# Designing a minibinder for an anti-sigma factor antagonist

The target is an anti-sigma factor antagonist from Chloroflexota, or possibly one domain of it.

Target sequence: MNITSHEQDDVMIVTLDGRVDSEGAIDLDLALQTALLEGHYKLILDMANVRYLNSAGLRTLADVLTQSRDHDGDLKLVSLNPKVERVFQIIGFDKFFNIYSDLDSAISAFS

Starting binder: MSSRRRSSSRSEDEDALARRRYRRRMKRYFDGAIDLLDEAARRSSGTGDDDDDDDIDVLFSPGFLSRILRLWREFMQ

Computed backbone of the complex, before any changes:
Amino acid sequence: MNITSHEQDDVMIVTLDGRVDSEGAIDLDLALQTALLEGHYKLILDMANVRYLNSAGLRTLADVLTQSRDHDGDLKLVSLNPKVERVFQIIGFDKFFNIYSDLDSAISAFS
Amino acid sequence: MSSRRRSSSRSEDEDALARRRYRRRMKRYFDGAIDLLDEAARRSSGTGDDDDDDDIDVLFSPGFLSRILRLWREFMQ
């Protein structure tokens, strides 16, 4: 899975391209935990090119959400595909995560 | 006296404790829900070490949904 990131103002935007399978989840966890260690607590995860997300990926998202909010930040999710969004709804994760249809909306929500 | 109007905010220590308690409740909810998904995936694959948990978008049984609802009730306590 390919992961890139850039900072816009005080927000770190992390873009995913590929599957969050067993190896993809390891890459994702490393990228997000590194961002937290570097003091980036306002995080946007752009998932427009993510078709699959396993339970290990869900653990990373849950852990990063908790850590970011403990530092007065947030983990915002962008462009979930319908399959992933349905899983979030069934397990109740949509009640905790801030989910946006596009990147500009997520960026605006941090200002 | 400028702050005496009893500011609607808690003290910094009380706010930090409240955030930690909420984080623990959130963490318990997340761990419980993910454990339920893992249990469902293991039953369908027959192994516990599957590189691809394709069953995240599974058809949920009434038993799965009742366990999710129990986690939610525990979180709200």

All structures and outcomes here are computed predictions, and experiments might show otherwise.

## The first helix and its neighbors

The first candidate combines the binder mutations Y29F and A33R. Tyr29 hydrogen-bonds to the backbone of target Ile91 and rests against Phe93 and Phe96, while Ala33 grazes target Ile91 and Phe93. If built, would this candidate bind better than the start?

Probably not; it is predicted to fall far short, with no reliable binding pose. Losing the tyrosine hydroxyl, crowding arginine against a nonpolar surface, or both could be responsible. The start remains the working design.

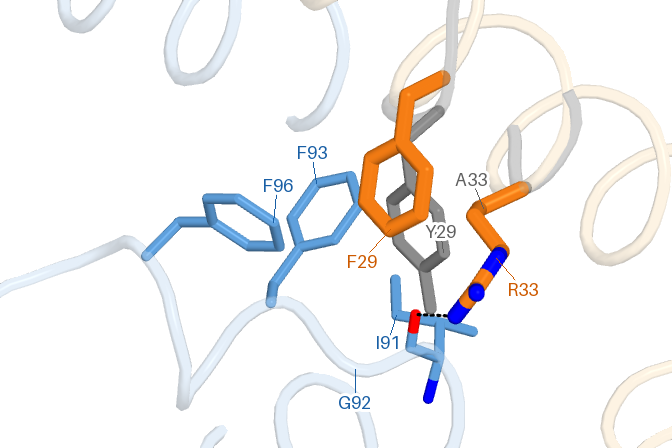
Y29F and A33R near target Ile91, Phe93 and Phe96, with old side chains gray, new ones orange and target residues blue. Throughout, dashed lines are the polar contacts of just the one model drawn; the text counts only contacts that most of the models share.

Binder Ile34 touches target Leu58, Arg59 and Phe93, while the binder's loop residue Asp57 has no lasting partner. Are I34T and D57S expected to enhance or reduce affinity?

They are expected to enhance it, and both enter the working design. Thr34 keeps target Leu58 and Arg59 and adds hydrogen bonds to the arginine; Ser57 stays unengaged. Offering that arginine a polar partner may help, though neither mutation is tested alone.

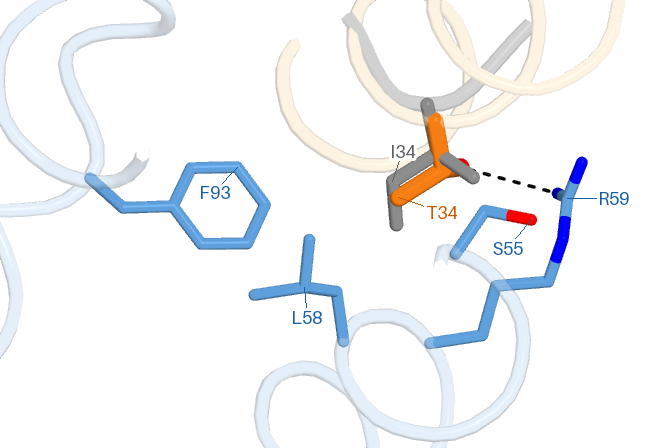
I34T beside target Ser55, Leu58, Arg59 and Phe93.

Y29I replaces the tyrosine that meets target Ile91, Phe93 and Phe96, and I68M changes a second-helix residue lying against the same Ile91. Should the pair go into affinity maturation?

No; it seems to undermine predicted binding severely, and no dependable complex emerges. As with phenylalanine, isoleucine at position 29 cannot supply the hydrogen bond to the target's backbone, a plausible shared cause.

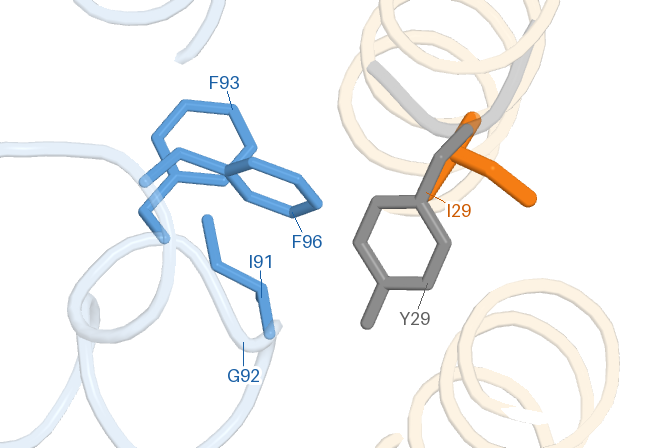
Y29I near target Ile91, Phe93 and Phe96.

T34I restores isoleucine where threonine meets target Leu58 and Arg59. W72R replaces a second-helix tryptophan resting on target Lys95 and Phe96. Is this change neutral for binding?

No, it is predicted to be highly detrimental. Ile34 regains target Phe93 but gives up the hydrogen bonds, and Arg72 puts a positive charge near target Lys95. Repulsion and lost aromatic packing probably account for much of the drop.

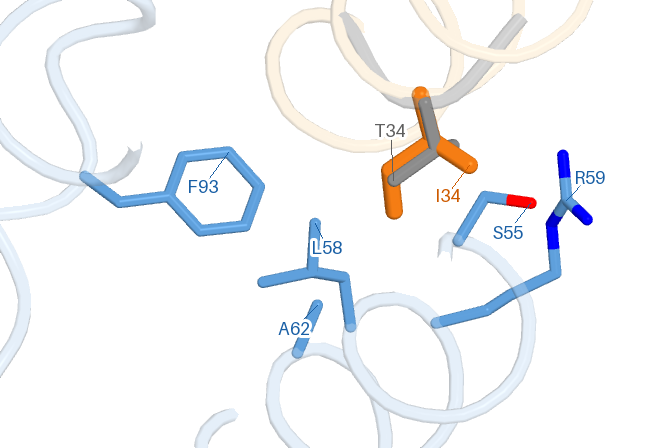
T34I beside target Leu58, Arg59 and Phe93.

Binder Phe30 nestles among target Ala62, Leu65, Phe93, Phe96 and Phe97, and Leu59 in the binder's loop touches target Val87 and Ile90. Do F30M and L59V enhance binding?

No, computed binding is essentially unaltered, so neither is kept. Met30 reaches all the same partners, suggesting that a flexible hydrophobic chain can stand in for the ring. The shorter Val59 loses steady contact, while binder Met26 and Lys27 pick up target Leu65 and Asp63, respectively.

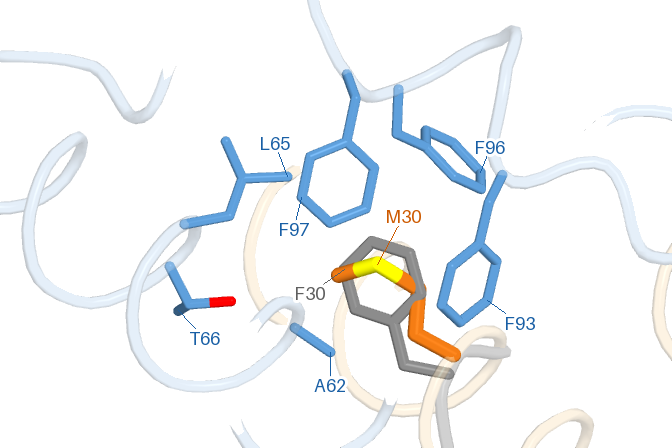
F30M among target Ala62, Leu65, Phe93, Phe96 and Phe97.

Y29L and F30V replace adjacent binder rings, one bonded to target Ile91 and the other seated in the pocket around target Leu65 and Phe97. Good idea or bad idea for binding?

Bad idea; predicted binding drops sharply. Leu29 retains only target Phe96, and Val30 touches target Arg59, Ala62 and Phe93 but misses Leu65, Phe96 and Phe97. The lost hydrogen bond and underfilled pocket likely outweigh a new salt bridge from binder Asp31 to target Arg59.

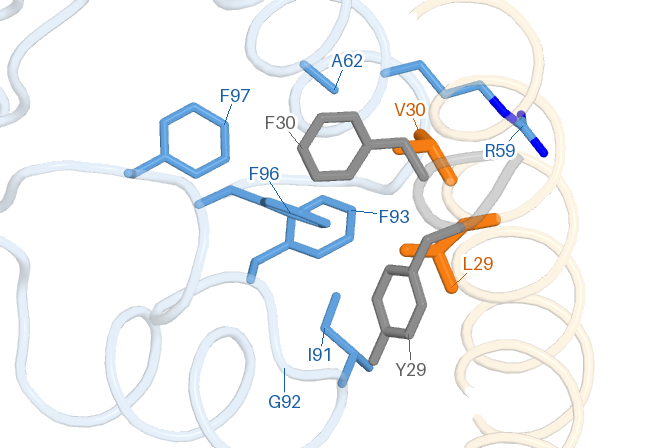
F30V and Y29L near target Arg59, Ala62, Ile91, Phe93 and Phe96.

T34V removes the hydroxyl beside target Arg59, and I68M again alters the second helix's contact with target Ile91. If made, would this candidate beat the working design?

Probably not; they are predicted to be even, and the working design stays. Val34 lies against target Ser55, Leu58, Arg59 and Phe93, perhaps trading hydrogen bonding for packing. Met68 still meets target Ile91, and its tolerance here points to Y29I as the likelier cause of the earlier loss.

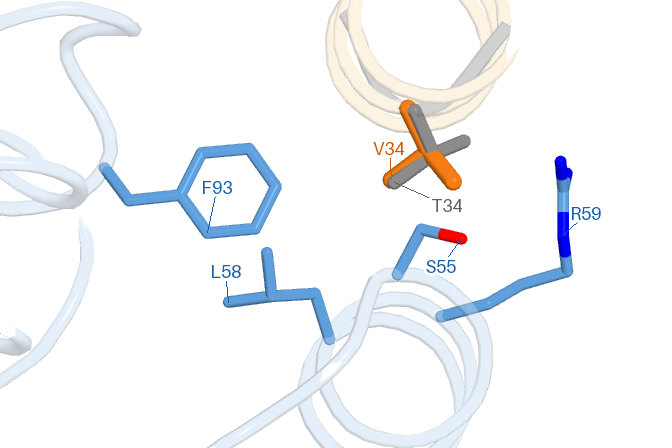
T34V beside target Ser55, Leu58, Arg59 and Phe93.

## The loop and the helical face

Binder Asp31 only brushes target Arg59, and Asp52 in the binder's loop skims target Arg19, Tyr52 and Lys83. Should we expect D31L with D52N to raise or lower affinity?

It is expected to lower it. Neither new residue holds a contact, and binder Asp38 loses its hydrogen bond to target Ser55, although binder Lys27 gains a salt bridge to target Asp70. Removing negative charges near basic target residues may weaken longer-range attraction.

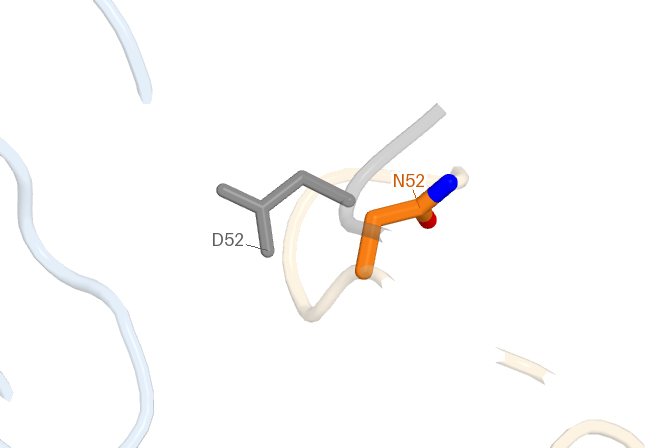
D52N, with the old binder laid onto the new pose and no target residue close enough to draw.

Binder Thr34 sits against target Leu58 and Arg59, and binder Trp72 covers target Lys95 and Phe96. Do T34R and W72V belong in a maturation round?

No; modelled binding suffers greatly, and the binder finds no convincing placement. Arg34 would presumably face the like charge of target Arg59, while valine offers much less surface than tryptophan.

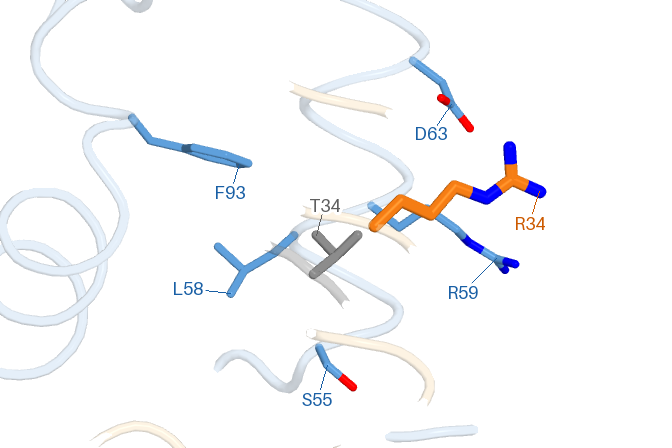
T34R near target Leu58, Arg59 and Asp63.

F30Y adds a hydroxyl to the ring in the target's hydrophobic pocket, and L59F enlarges the loop residue touching target Val87 and Ile90. Is the pair neutral for binding?

No, it is predicted to be very harmful, leaving no trustworthy pose to inspect. Burying a hydroxyl without a partner is costly and could explain this, but extra bulk in the loop may also contribute.

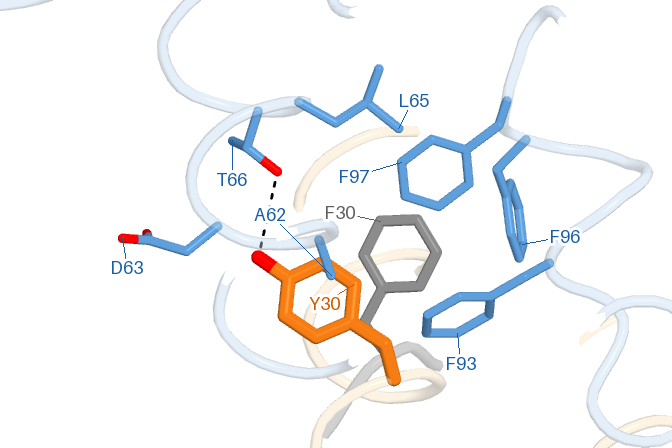
F30Y among target Ala62, Leu65, Phe93, Phe96 and Phe97.

F30Q puts an amide into that same pocket, and A33R replaces the alanine that grazes target Ile91 and Phe93. Is binding enhanced?

No, predicted binding is greatly diminished, and the arrangement is uncertain. Glutamine resembles the tolerated methionine in size, so polarity is a reasonable suspect. Yet both candidates carrying Arg33 fare very poorly, and the effects cannot be separated.

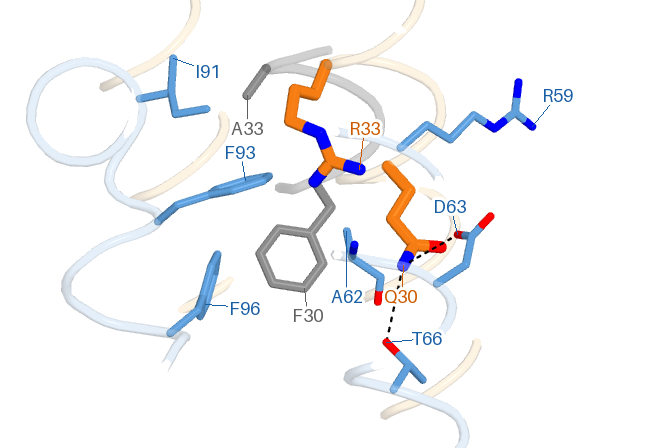
F30Q and A33R near target Ala62, Ile91, Phe93 and Phe96.

Binder Met26 leans on target Phe96, and binder Leu59 on target Val87 and Ile90. Are M26V and L59W a good or a bad idea for binding?

A bad one; computed binding drops. Val26 still reaches target Phe96, but Trp59 has no stable contact and binder Phe64 loses target Ile90. The large indole may fit poorly where leucine sat.

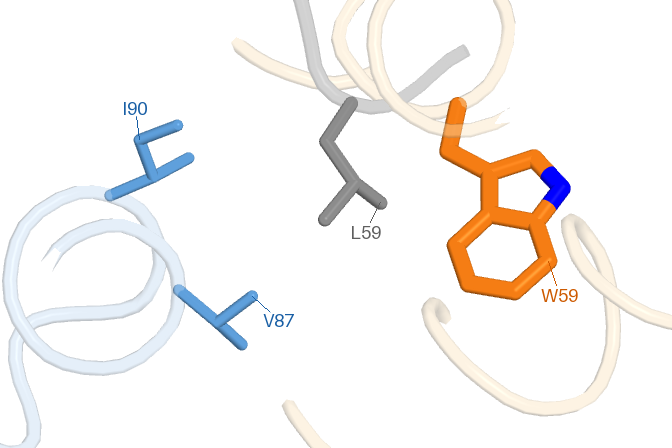
L59W with target Val87 and Ile90.

L37T changes a first-helix leucine in contact with target Ile91, and D52S removes the loop charge near target Arg19, Tyr52 and Lys83. Once built, would this candidate outbind the working design?

Probably not; it is predicted to be far weaker, with no well-defined pose. Shorter, more polar threonine may leave the target's nonpolar surface uncovered, though the lost charge could matter too.

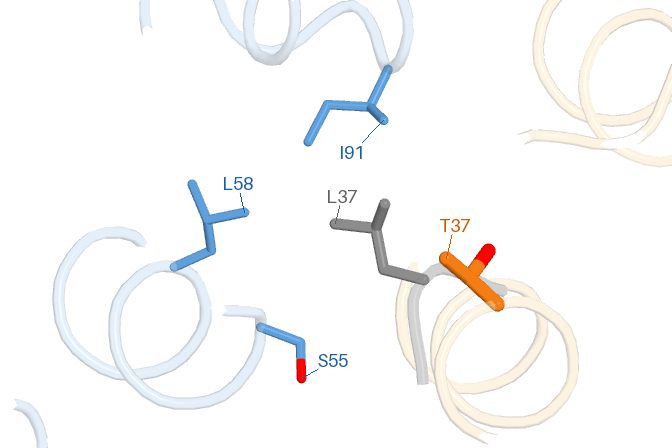
L37T near target Ser55, Leu58 and Ile91, with the candidate laid onto the earlier design's pose.

F30L places leucine in the target pocket held by phenylalanine, and I56V trims a loop residue touching target Arg86. Is the expected effect on affinity a gain or a loss?

Neither is expected, so the working design stands. Leu30 keeps target Ala62, Phe93 and Phe96, while Val56 merely grazes target Lys83. Binder Met26 gains target Leu65 and Thr66, possibly compensating for leucine's shorter reach.

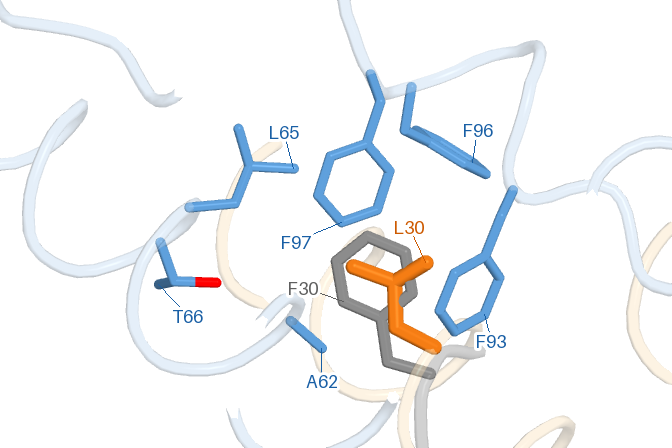
F30L among target Ala62, Leu65, Phe93, Phe96 and Phe97.

Binder Met26 contacts target Phe96, and binder Ile56 contacts target Arg86. Should M26I and I56L advance to affinity maturation?

No; they seem to weaken predicted binding. Ile26 keeps target Phe96, while Leu56 only skims target Lys83 and Val87. The contacts explain little, but isoleucine and valine both branch near the backbone, which may suit helical position 26 less well than methionine does.

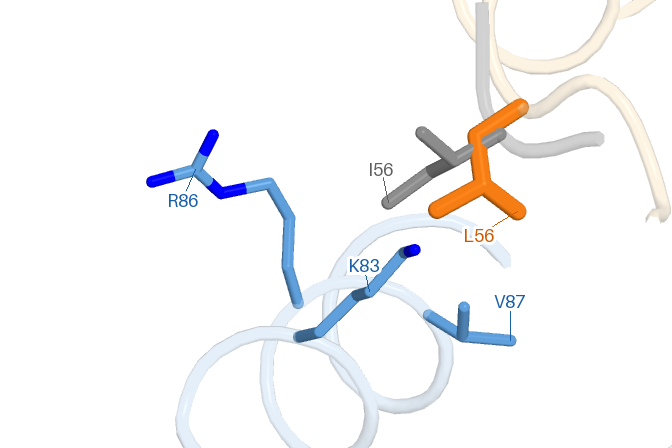
I56L near target Lys83, Arg86 and Val87.

## Along the target helix from Ser55 to Asp70

Binder Lys27 has no steady partner, whereas binder Phe30 fills the pocket of target Ala62, Leu65, Phe93, Phe96 and Phe97. Are K27H and F30M together neutral for binding?

No, they are predicted to be beneficial, and both join the working design. His27 hydrogen-bonds to target Asp63 and touches Thr66, Met30 preserves the pocket contacts, and binder Met26 gains target Leu65. Since F30M came out even alongside L59V, histidine is a plausible source of the gain, but no candidate isolates it.

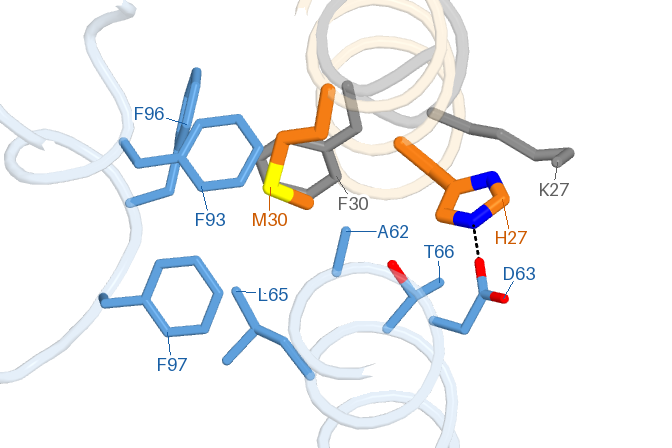
F30M and K27H near target Asp63, Leu65, Thr66, Phe93 and Phe96.

Binder Arg23 lies along target Arg69 and forms a salt bridge with target Asp70, while binder Met26 touches target Leu65 and Phe96. Do R23K and M26Q strengthen binding?

No, modelled binding is much diminished. Lys23 hydrogen-bonds to the backbone of target Arg69 but lacks the salt bridge, and Gln26 keeps only target Phe96. A polar amide beside the hydrophobic pocket may be costly, as may the lost ion pair.

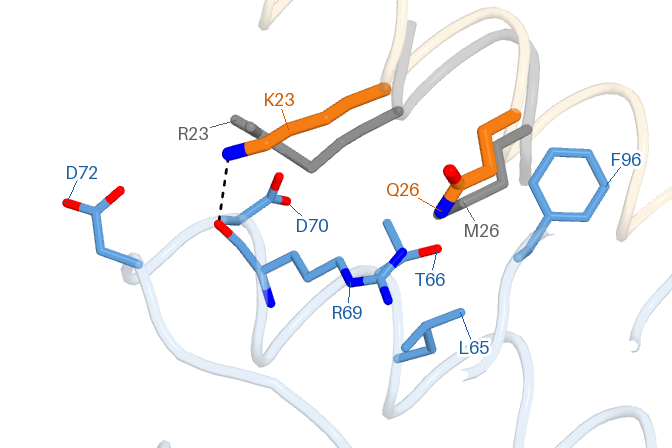
R23K and M26Q near target Leu65, Arg69, Asp70 and Phe96.

R23N and D35G replace the binder residues that form salt bridges with target Asp70 and Arg59, respectively. Good move or bad move?

Neither, really; predicted binding holds steady, and the pair is not adopted. Asn23 hydrogen-bonds to target Asp70, which binder Arg20 now also touches, while Gly35 scarcely reaches target Arg59. These salt bridges appear dispensable, shifting suspicion in the previous candidate toward M26Q.

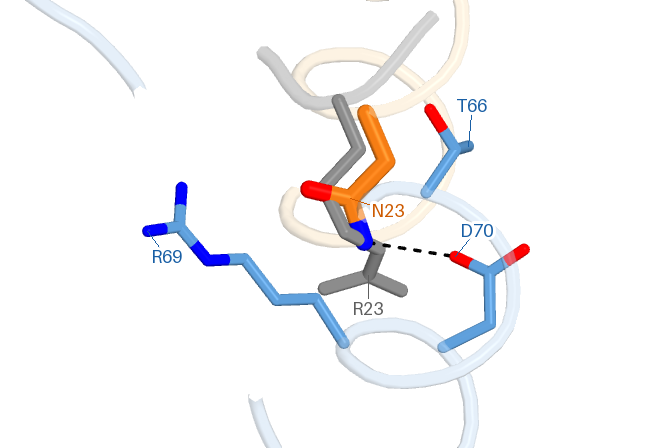
R23N beside target Thr66, Arg69 and Asp70.

Binder Thr34 now touches target Leu58 and Phe93 and hydrogen-bonds to Arg59, while binder Asp54 makes a backbone hydrogen bond with target Lys83. Would a candidate built with T34I and D54N bind better?

Probably not; the predictions are about even, and the working design stays. Ile34 rests against target Ser55, Leu58, Arg59 and Phe93, and Asn54 only brushes target Tyr52 and Lys83. Packing again seems to substitute for hydrogen bonding, suggesting that W72R drove the large loss when paired with T34I.

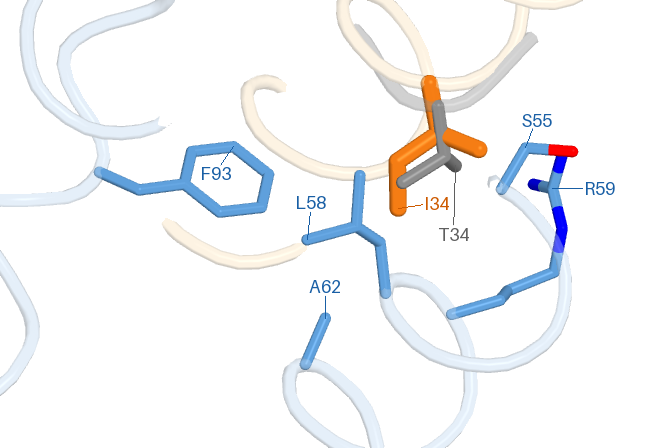
T34I beside target Ser55, Leu58, Arg59 and Phe93.

## The interface as a whole

The best design carries K27H, F30M, I34T and D57S. It has a confidently modelled interface and is predicted to bind better than the start.

Final sequence: MSSRRRSSSRSEDEDALARRRYRRRMHRYMDGATDLLDEAARRSSGTGDDDDDDDISVLFSPGFLSRILRLWREFMQ

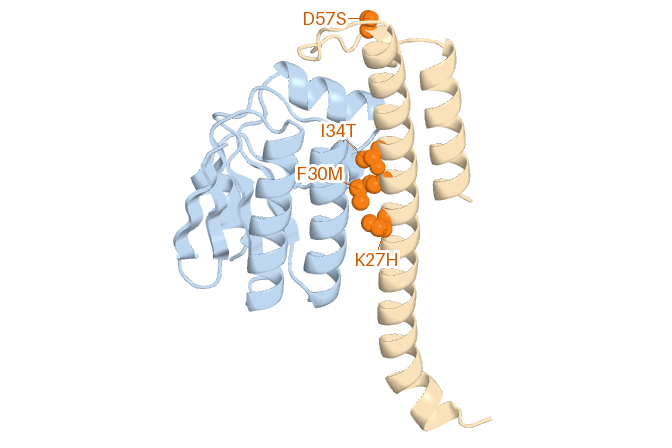
The final complex, with the target pale blue, the binder pale orange and side chains that differ from the start as orange spheres.

The predictions favor a hydrophobic core with polar contacts around it, although paired mutations make each positional preference an inference. On the binder's first helix, they favor Tyr29 for its hydrogen bond to the backbone of target Ile91, and methionine, phenylalanine or leucine at position 30 for the pocket around target Phe93 and Phe96. Flexible Met26, small Ala33 and nonpolar Leu37 complete that face. Elsewhere on the binder, they favor Trp72 against target Lys95 and Phe96, isoleucine or methionine at 68, and a modest aliphatic side chain at 59.

At the edge, the favored design pairs binder His27 with target Asp63 and binder Thr34 with target Arg59, though valine and isoleucine also appear workable at 34. The salt bridges from binder positions 23 and 35 seem optional.

The predictions disfavor binders that replace Tyr29, put polar or undersized residues at 30, or put polar or beta-branched residues at 26 or 37. They also argue against arginine at 33, 34 or 72, bulky rings at 59, and possibly the removal of the negative charge at 52.